# Fitting a nanobody to a bacterial uracil-DNA glycosylase-like protein

The nanobody covered a largely hydrophobic surface, made of a helical face and neighbouring loops and strands, on a bacterial uracil-DNA glycosylase-like domain-containing protein. All structures were computer models, and the binding effects were predicted from them rather than measured.

Target sequence: MVITRAELESYRGQTLPDLVGPGLRLLFVGINPGLRAVAVGAPFGGGSNRFYPALFRAGITRAPIVASRGLSAEDRSELQQRGVGITSLVARASARADELDDAELVEGAVLLAAYRDVAIAAGIAVYDPPR

Starting nanobody: QVQLVESGGGLVQAGGSLRLSCAASGFTYPILVAAWYRQAPGKEREWVAAIFPGLGLIKYADSVKGRFTISRDNAKNTVYLQMNSLKPEDTAVYYCYVLSRRQYWGQGTQVTVSA

Folding the sequences together gives this model.
């Protein structure tokens, strides 16, 4: 399914729910979701995103998850069972992080650092998503 | 405008209990983290317990696990720390911490546990 640029823009400012479950061990924290991730209903659901292939190469998932059409119930269950969480600190979507104004970017980075500090103190493994 | 007001500290004998409260007001953004830290004389401030509301997760430092309980009353906008089976090594100033759009710290409340 090809999503037009105009359709992607209609998702600007919309939100994407966190992926979390009991037994969280590995938390991936981003600043905000991209337009394609919101459109397909999957964090890191952009076409060239390397996140899910990296999870497979690390042995976290049994097969590469294909998130371009959204996460299936089976995909969500596997991630939750493996203790994987994905959260965004700023909920509103944009095409790229540099489309946030400078003040929003500085606020997001400071907030991410503070969140990460508490999570690390609490013994939660916190990872940046792969590029 | 944003305020964190701690209460409930005091002097207690070893084996006793105290309940700390942190009344939060003036927040207009979601709370991402609510936590307690403590600092004993001559030591660095250390994390004690945290709630991550968006994750549905509660965590404790090993030194307090099983004895302390962090909780939150959303209706009263208050975070609690129930401290049971207190030991002299729990003596410290306890600080409430809230992360929302920024970090916010309370002024601290003294807890002293005598032998």
């Amino acid at each position: 399914m090809v999503i037009t640029r105009a359709e992607l823009e209609s998702y600007r400012g919309q939100t994407l729910p966190d992926l979390v479950g009991p037994g969280l061990r590995l938390l991936f924290v981003g600043i905000n979701p991209g337009l394609r991730a919101v459109a397909v209903g999957a964090p890191f659901g952009g076409g060239s995103n390397r996140f899910y292939p990296a999870l497979f190469r690390a042995g976290i998932t049994r097969a590469p998850i294909v998130a371009s059409r959204g996460l299936s119930a089976e995909d969500r269950s596997e991630l939750q069972q493996r203790g994987v969480g994905i959260t965004s600190l700023v909920a509103r979507a944009s095409a790229r992080a540099d489309e946030l104004d400078d003040a929003e970017l500085v606020e997001g980075a400071v907030l991410l650092a503070a969140y990460r500090d508490v999570a690390i103190a609490a013994g939660i493994a916190v990872y940046d998503p792969p590029r | 405008q944003v305020q964190l007001v701690e209460s409930g500290g005091g002097l207690v004998q070893a084996g006793g209990s105290l309940r700390l409260s942190c009344a939060a007001s003036g927040f207009t953004y979601p709370i991402l983290v609510a936590a307690w830290y403590r600092q004993a004389p001559g030591k660095e401030r250390e994390w004690v317990a945290a709630i991550f509301p968006g994750l549905g997760l509660i965590k404790y430092a090993d030194s307090v696990k099983g004895r302390f309980t962090i909780s939150r009353d959303n209706a009263k906008n208050t975070v609690y720390l129930q401290m049971n089976s207190l030991k002299p090594e729990d003596t410290a100033v306890y600080y409430c911490y809230v992360l929302s759009r920024r970090q916010y710290w309370g002024q601290g409340t003294q807890v002293t546990v005598s032998a």

Numbering is sequential along each chain and follows no antibody scheme. Each design changed the best nanobody so far, the incumbent, and was compared with it.

## The helical face and its flanks

The first design was Y97F+L99M in CDR3, where Tyr97 had rested on target Val118, and Leu99 on target Leu111, Ala114 and Tyr115. It ranked worse. No reliable pose emerged, so contacts could not explain the cost of these conservative changes.

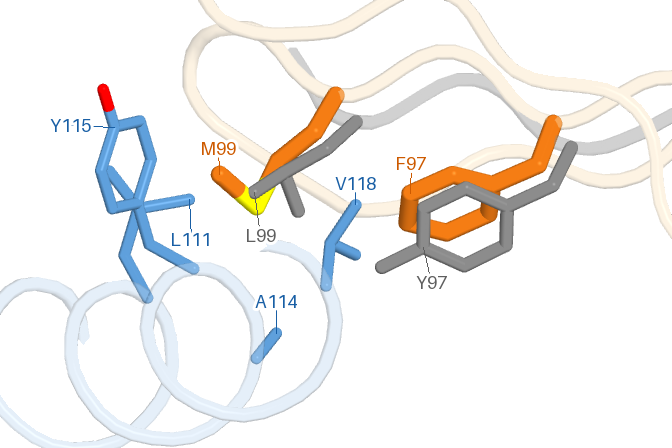
Y97F+L99M beside target Leu111, Ala114, Tyr115 and Val118, with old side chains gray, new ones orange and target residues blue. Each close-up shows one of several predicted models, with close polar atoms joined by dashes; the discussion ignores those that don't recur across predictions.

In CDR2, F52I+K59R replaced a phenylalanine touching target Tyr115, Val118, Ala119, Ala122 and Ile124, and a lysine sharing the last two. The pair was expected to reduce affinity sharply. Its pose was uncertain, but isoleucine may have been too compact to cover the ring's patch.

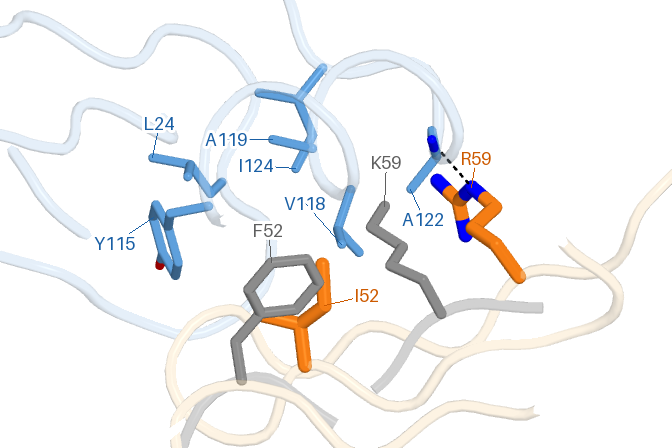
F52I+K59R with target Leu24, Tyr115, Val118, Ala119, Ala122 and Ile124.

L32F+S100V altered CDR1's Leu32, which lay against target Leu111 and Tyr115, and CDR3's Ser100, which grazed that same leucine. This design ranked below the incumbent. Both positions kept their partners, while binder Gln103 lost target Ala114. The added bulk may have shifted the fit.

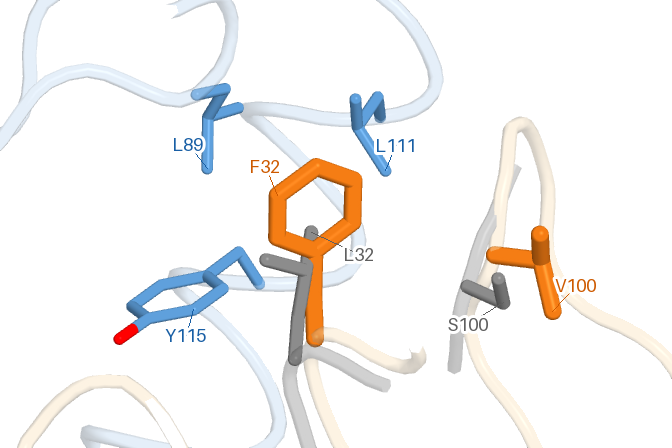
L32F+S100V near target Leu89, Leu111 and Tyr115.

Next came G54P+L99F. Gly54 in CDR2 had only brushed target Asp18, while binder Leu99 sat on target Leu111, Ala114 and Tyr115. The result ranked far worse and could not be placed confidently. Proline might have distorted the loop, or phenylalanine might have crowded the helix.

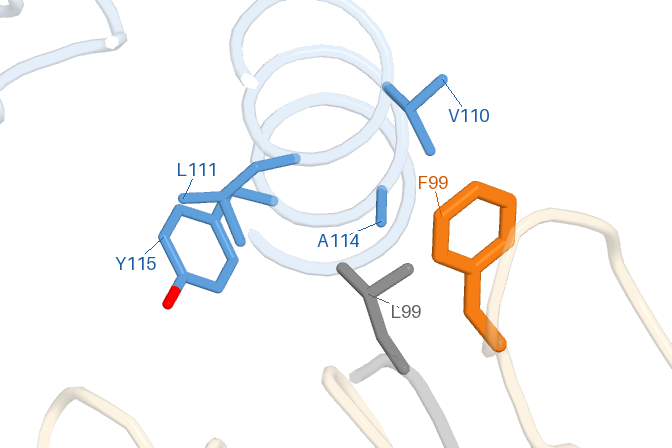
L99F against target Val110, Leu111, Ala114 and Tyr115.

F52Y+L55S changed the CDR2 ring lying between target Tyr115 and Ile124, together with a CDR2 leucine touching target Val20 and Leu27. Predicted affinity fell steeply. There was no dependable pose, though placing hydroxyl groups against nonpolar surface plausibly carried a cost.

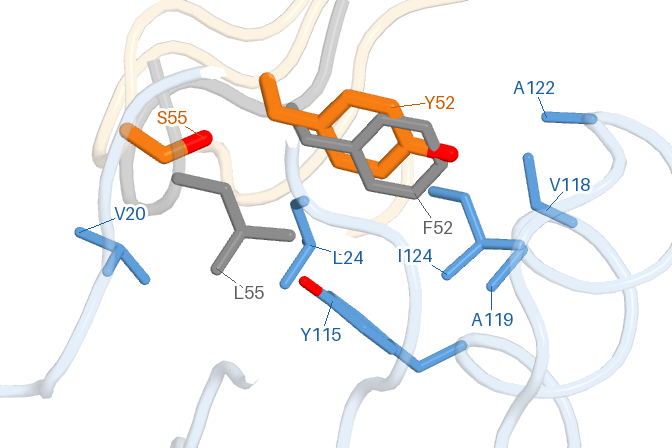
F52Y+L55S laid onto the incumbent's pose, with target residues including Val20, Leu24, Tyr115 and Ile124.

S100G removed a CDR3 side chain that scarcely reached target Leu111. The ranking was essentially unchanged, and the incumbent stayed. Glycine made the same marginal contact, suggesting that the serine hydroxyl contributed little.

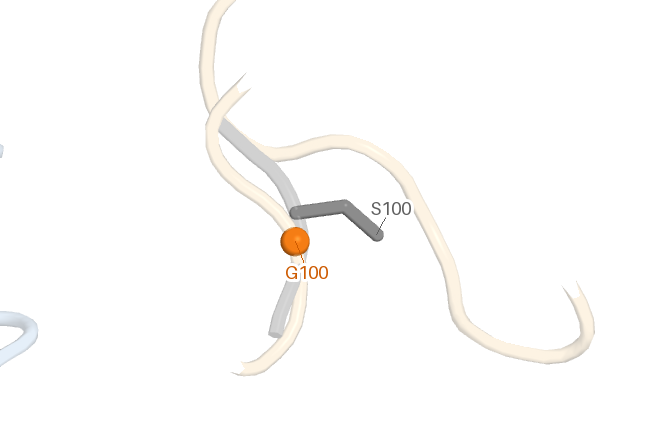
S100G, with no target residue close enough to be drawn.

## CDR2 and the target's loops

G54A+L57I involved two CDR2 residues: Gly54, at the fringe of target Asp18, and Leu57, resting on target Leu24. It ranked about level with the incumbent and was not kept. Ala54 still skimmed target Asp18, and Ile57 lightly touched target Val20 and Leu24, so this edge seemed tolerant of modest changes.

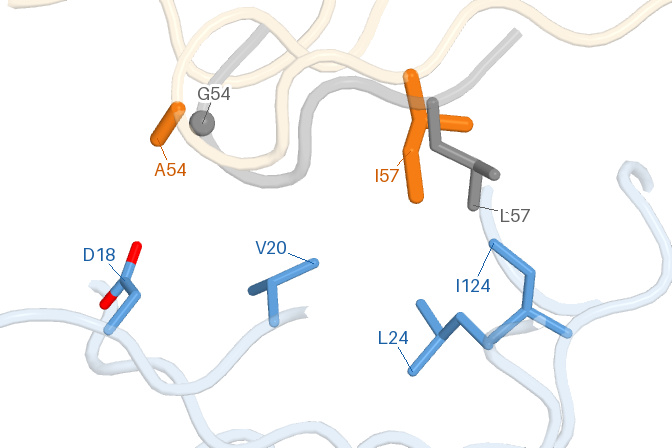
G54A+L57I near target Asp18, Val20, Leu24 and Ile124.

With F52N+K59T, the changes fell on the binder ring covering target Tyr115, Val118 and their neighbours, and the lysine beside target Ala122 and Ile124. It ranked far worse, with no trustworthy pose. Losing the ring's broad nonpolar face was a likely cause, although threonine could have contributed.

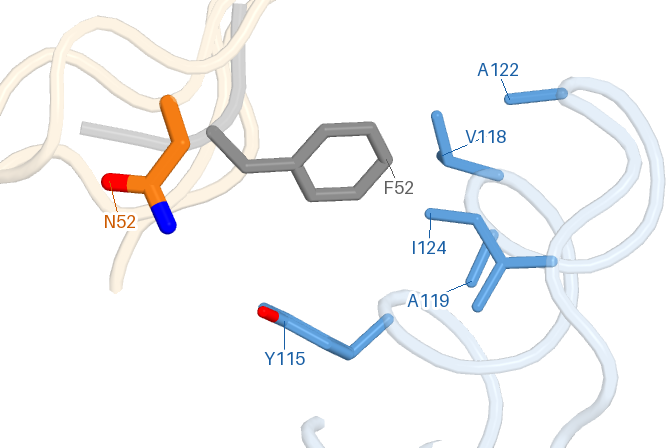
F52N laid onto the incumbent's pose, beside target Tyr115, Val118, Ala119, Ala122 and Ile124.

K59R alone replaced the lysine that touched target Ala122 and Ile124. Expected affinity hardly moved, and lysine stayed. Arginine retained target Ala122 and hydrogen-bonded to the backbone of target Leu24. Its neutrality pointed to F52I as the main problem in F52I+K59R.

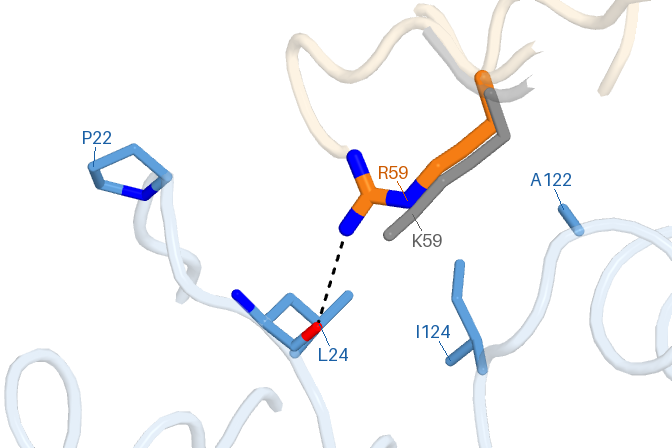
K59R with target Pro22, Leu24, Ala122 and Ile124.

L32I+L55W exchanged the CDR1 leucine on target Leu111 and Tyr115 and the CDR2 leucine on target Val20 and Leu27. It ranked better and became the incumbent. Trp55 hydrogen-bonded to target Asp18 and lay against that residue, Val20, Leu24, Leu27, Thr87 and Tyr115, while Ile32 kept only target Leu111.

Nearby, binder Leu57 gained target Pro22, and binder Lys59 bonded to the backbone of target Leu24. Binder Val33 lost target Tyr115, and binder Phe52 lost target Ala119 and Ala122. The large indole probably filled the site more fully than leucine, but neither change was tested alone.

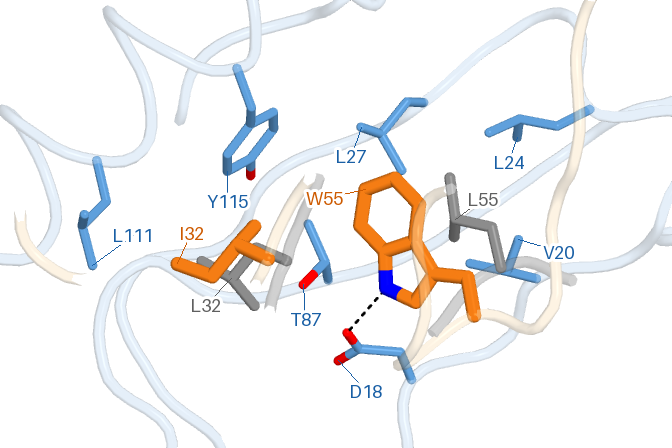
L32I+L55W among target Asp18, Val20, Leu24, Leu27, Thr87, Leu111 and Tyr115.

## CDR3 and the centre of the interface

Q103S shortened a CDR3 glutamine that leaned on target Ala114. The change was expected to enhance affinity and was carried forward. Serine barely reached that alanine, so the contacts did not explain the gain.

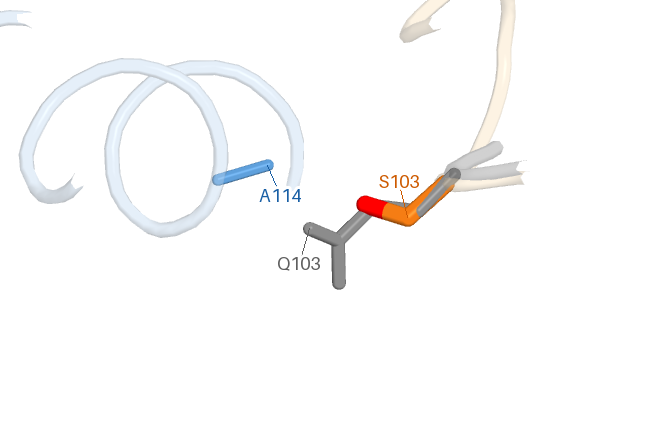
Q103S beside target Ala114.

Arg101 in CDR3 had formed a salt bridge with target Glu107, and R101G removed its side chain. The design ranked far worse. Glycine held no steady contact, although binder Phe52 picked up contact with target Tyr115. The lost charge pair probably mattered, perhaps along with greater loop flexibility.

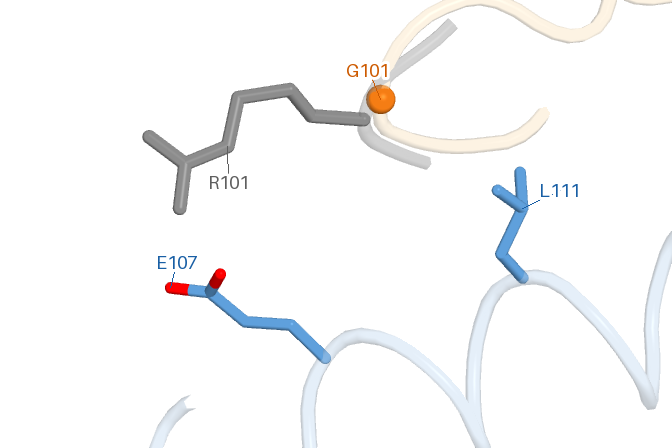
R101G near target Glu107 and Leu111.

V33M+W55T replaced CDR1's Val33, on target Val118, and the CDR2 tryptophan that bonded to target Asp18 and covered the adjacent hydrophobic patch. A large reduction in affinity was predicted, and the pose was unresolved. Threonine may have left that patch uncovered, or methionine may have fitted poorly against the helix.

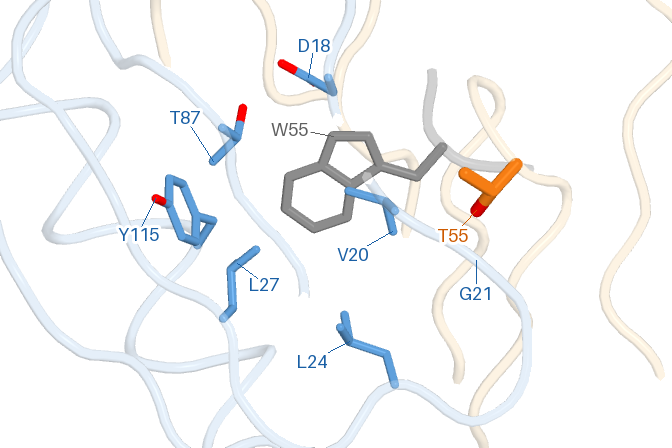
W55T with target Asp18, Val20, Gly21, Leu24, Leu27, Thr87 and Tyr115.

R101H put histidine in place of the arginine paired with target Glu107. It ranked worse. The salt bridge disappeared, leaving a glancing contact with target Leu111. Shorter and mostly uncharged, histidine apparently could not stand in for arginine, though it cost less than glycine.

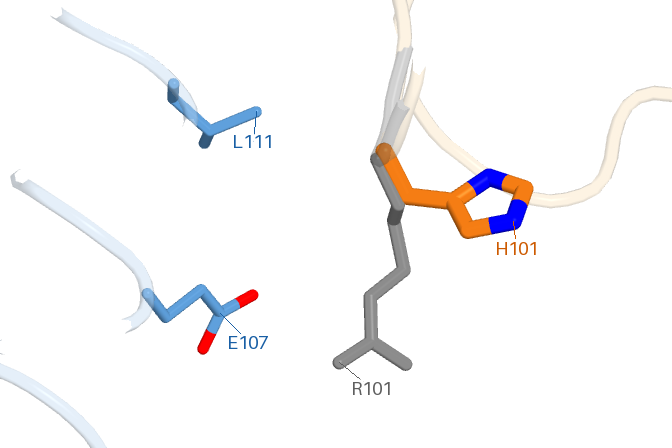
R101H near target Glu107 and Leu111.

Y97R+L99N changed the CDR3 tyrosine on target Val118 and the leucine on target Leu111, Ala114 and Tyr115. This pair ranked better and gave the new incumbent. Arg97 kept target Val118 and formed a salt bridge with target Asp117. Asn99 lay against target Ala114 and hydrogen-bonded to its backbone. In CDR1, Tyr29 gained a hydrogen bond to target Glu107 and contact with target Leu111, while Ile32 reached target Ala114.

Unlike the nonpolar Y97F+L99M, these side chains could engage polar groups on the helix. That probably helped, although their separate contributions remained unknown.

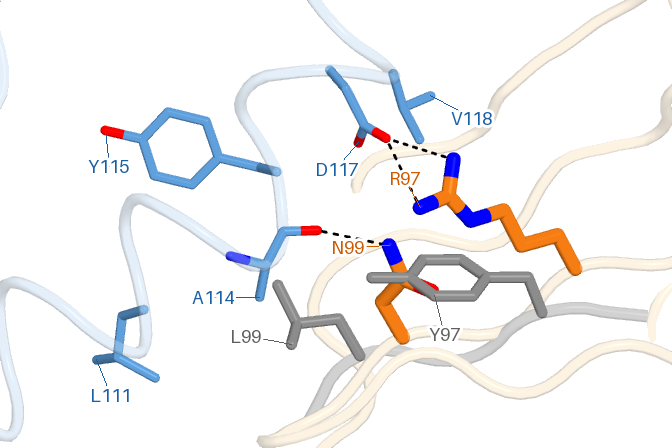
Y97R+L99N against target Leu111, Ala114, Tyr115, Asp117 and Val118.

V33N introduced an amide where the CDR1 valine met target Val118. It was expected to reduce affinity greatly. Asn33 still touched that residue, now joined by binder Ala35, while binder Arg101 lost target Val110. The likely penalty was burying a polar group without a hydrogen-bond partner.

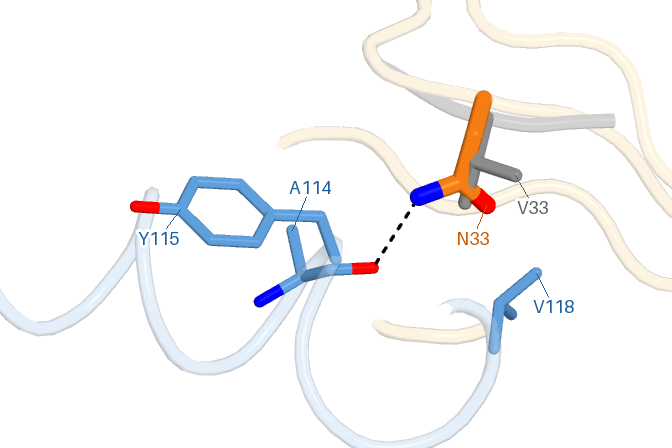
V33N beside target Ala114, Tyr115 and Val118.

## The whole interface

The best design carried L32I+L55W+Y97R+L99N+Q103S. It ranked far better than the start, and its interface was predicted with confidence.

Final nanobody: QVQLVESGGGLVQAGGSLRLSCAASGFTYPIIVAAWYRQAPGKEREWVAAIFPGWGLIKYADSVKGRFTISRDNAKNTVYLQMNSLKPEDTAVYYCRVNSRRSYWGQGTQVTVSA

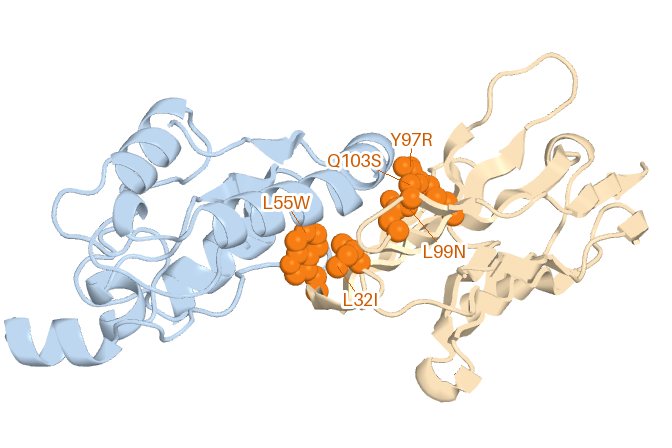
The final complex, with the target pale blue, the binder pale orange and side chains that differ from the start as orange spheres.

The predictions favored a hydrophobic centre, with binder Val33 and Phe52 over target Val118, Ile32 further along the helix and framework Trp47 on target Ala121 and Ala122. Beside it, they favored a large aromatic with a hydrogen-bond donor, binder Trp55, spanning target Asp18, Val20 and Leu27, though it arrived together with Ile32.

Around that centre, the preferred polar side chains had specific partners: binder Arg101 for target Glu107 and, tested as a pair, binder Arg97 for target Asp117 and Asn99 for the backbone of target Ala114. Serine was preferred to glutamine at binder position 103, while positions 54, 57, 59 and 100 tolerated some modest changes without gain. The clearest things to avoid were an unpartnered amide at binder position 33 and the loss of Arg101. Every design that replaced Phe52 or put a small polar residue at position 55 also ranked far worse, although each carried a second change.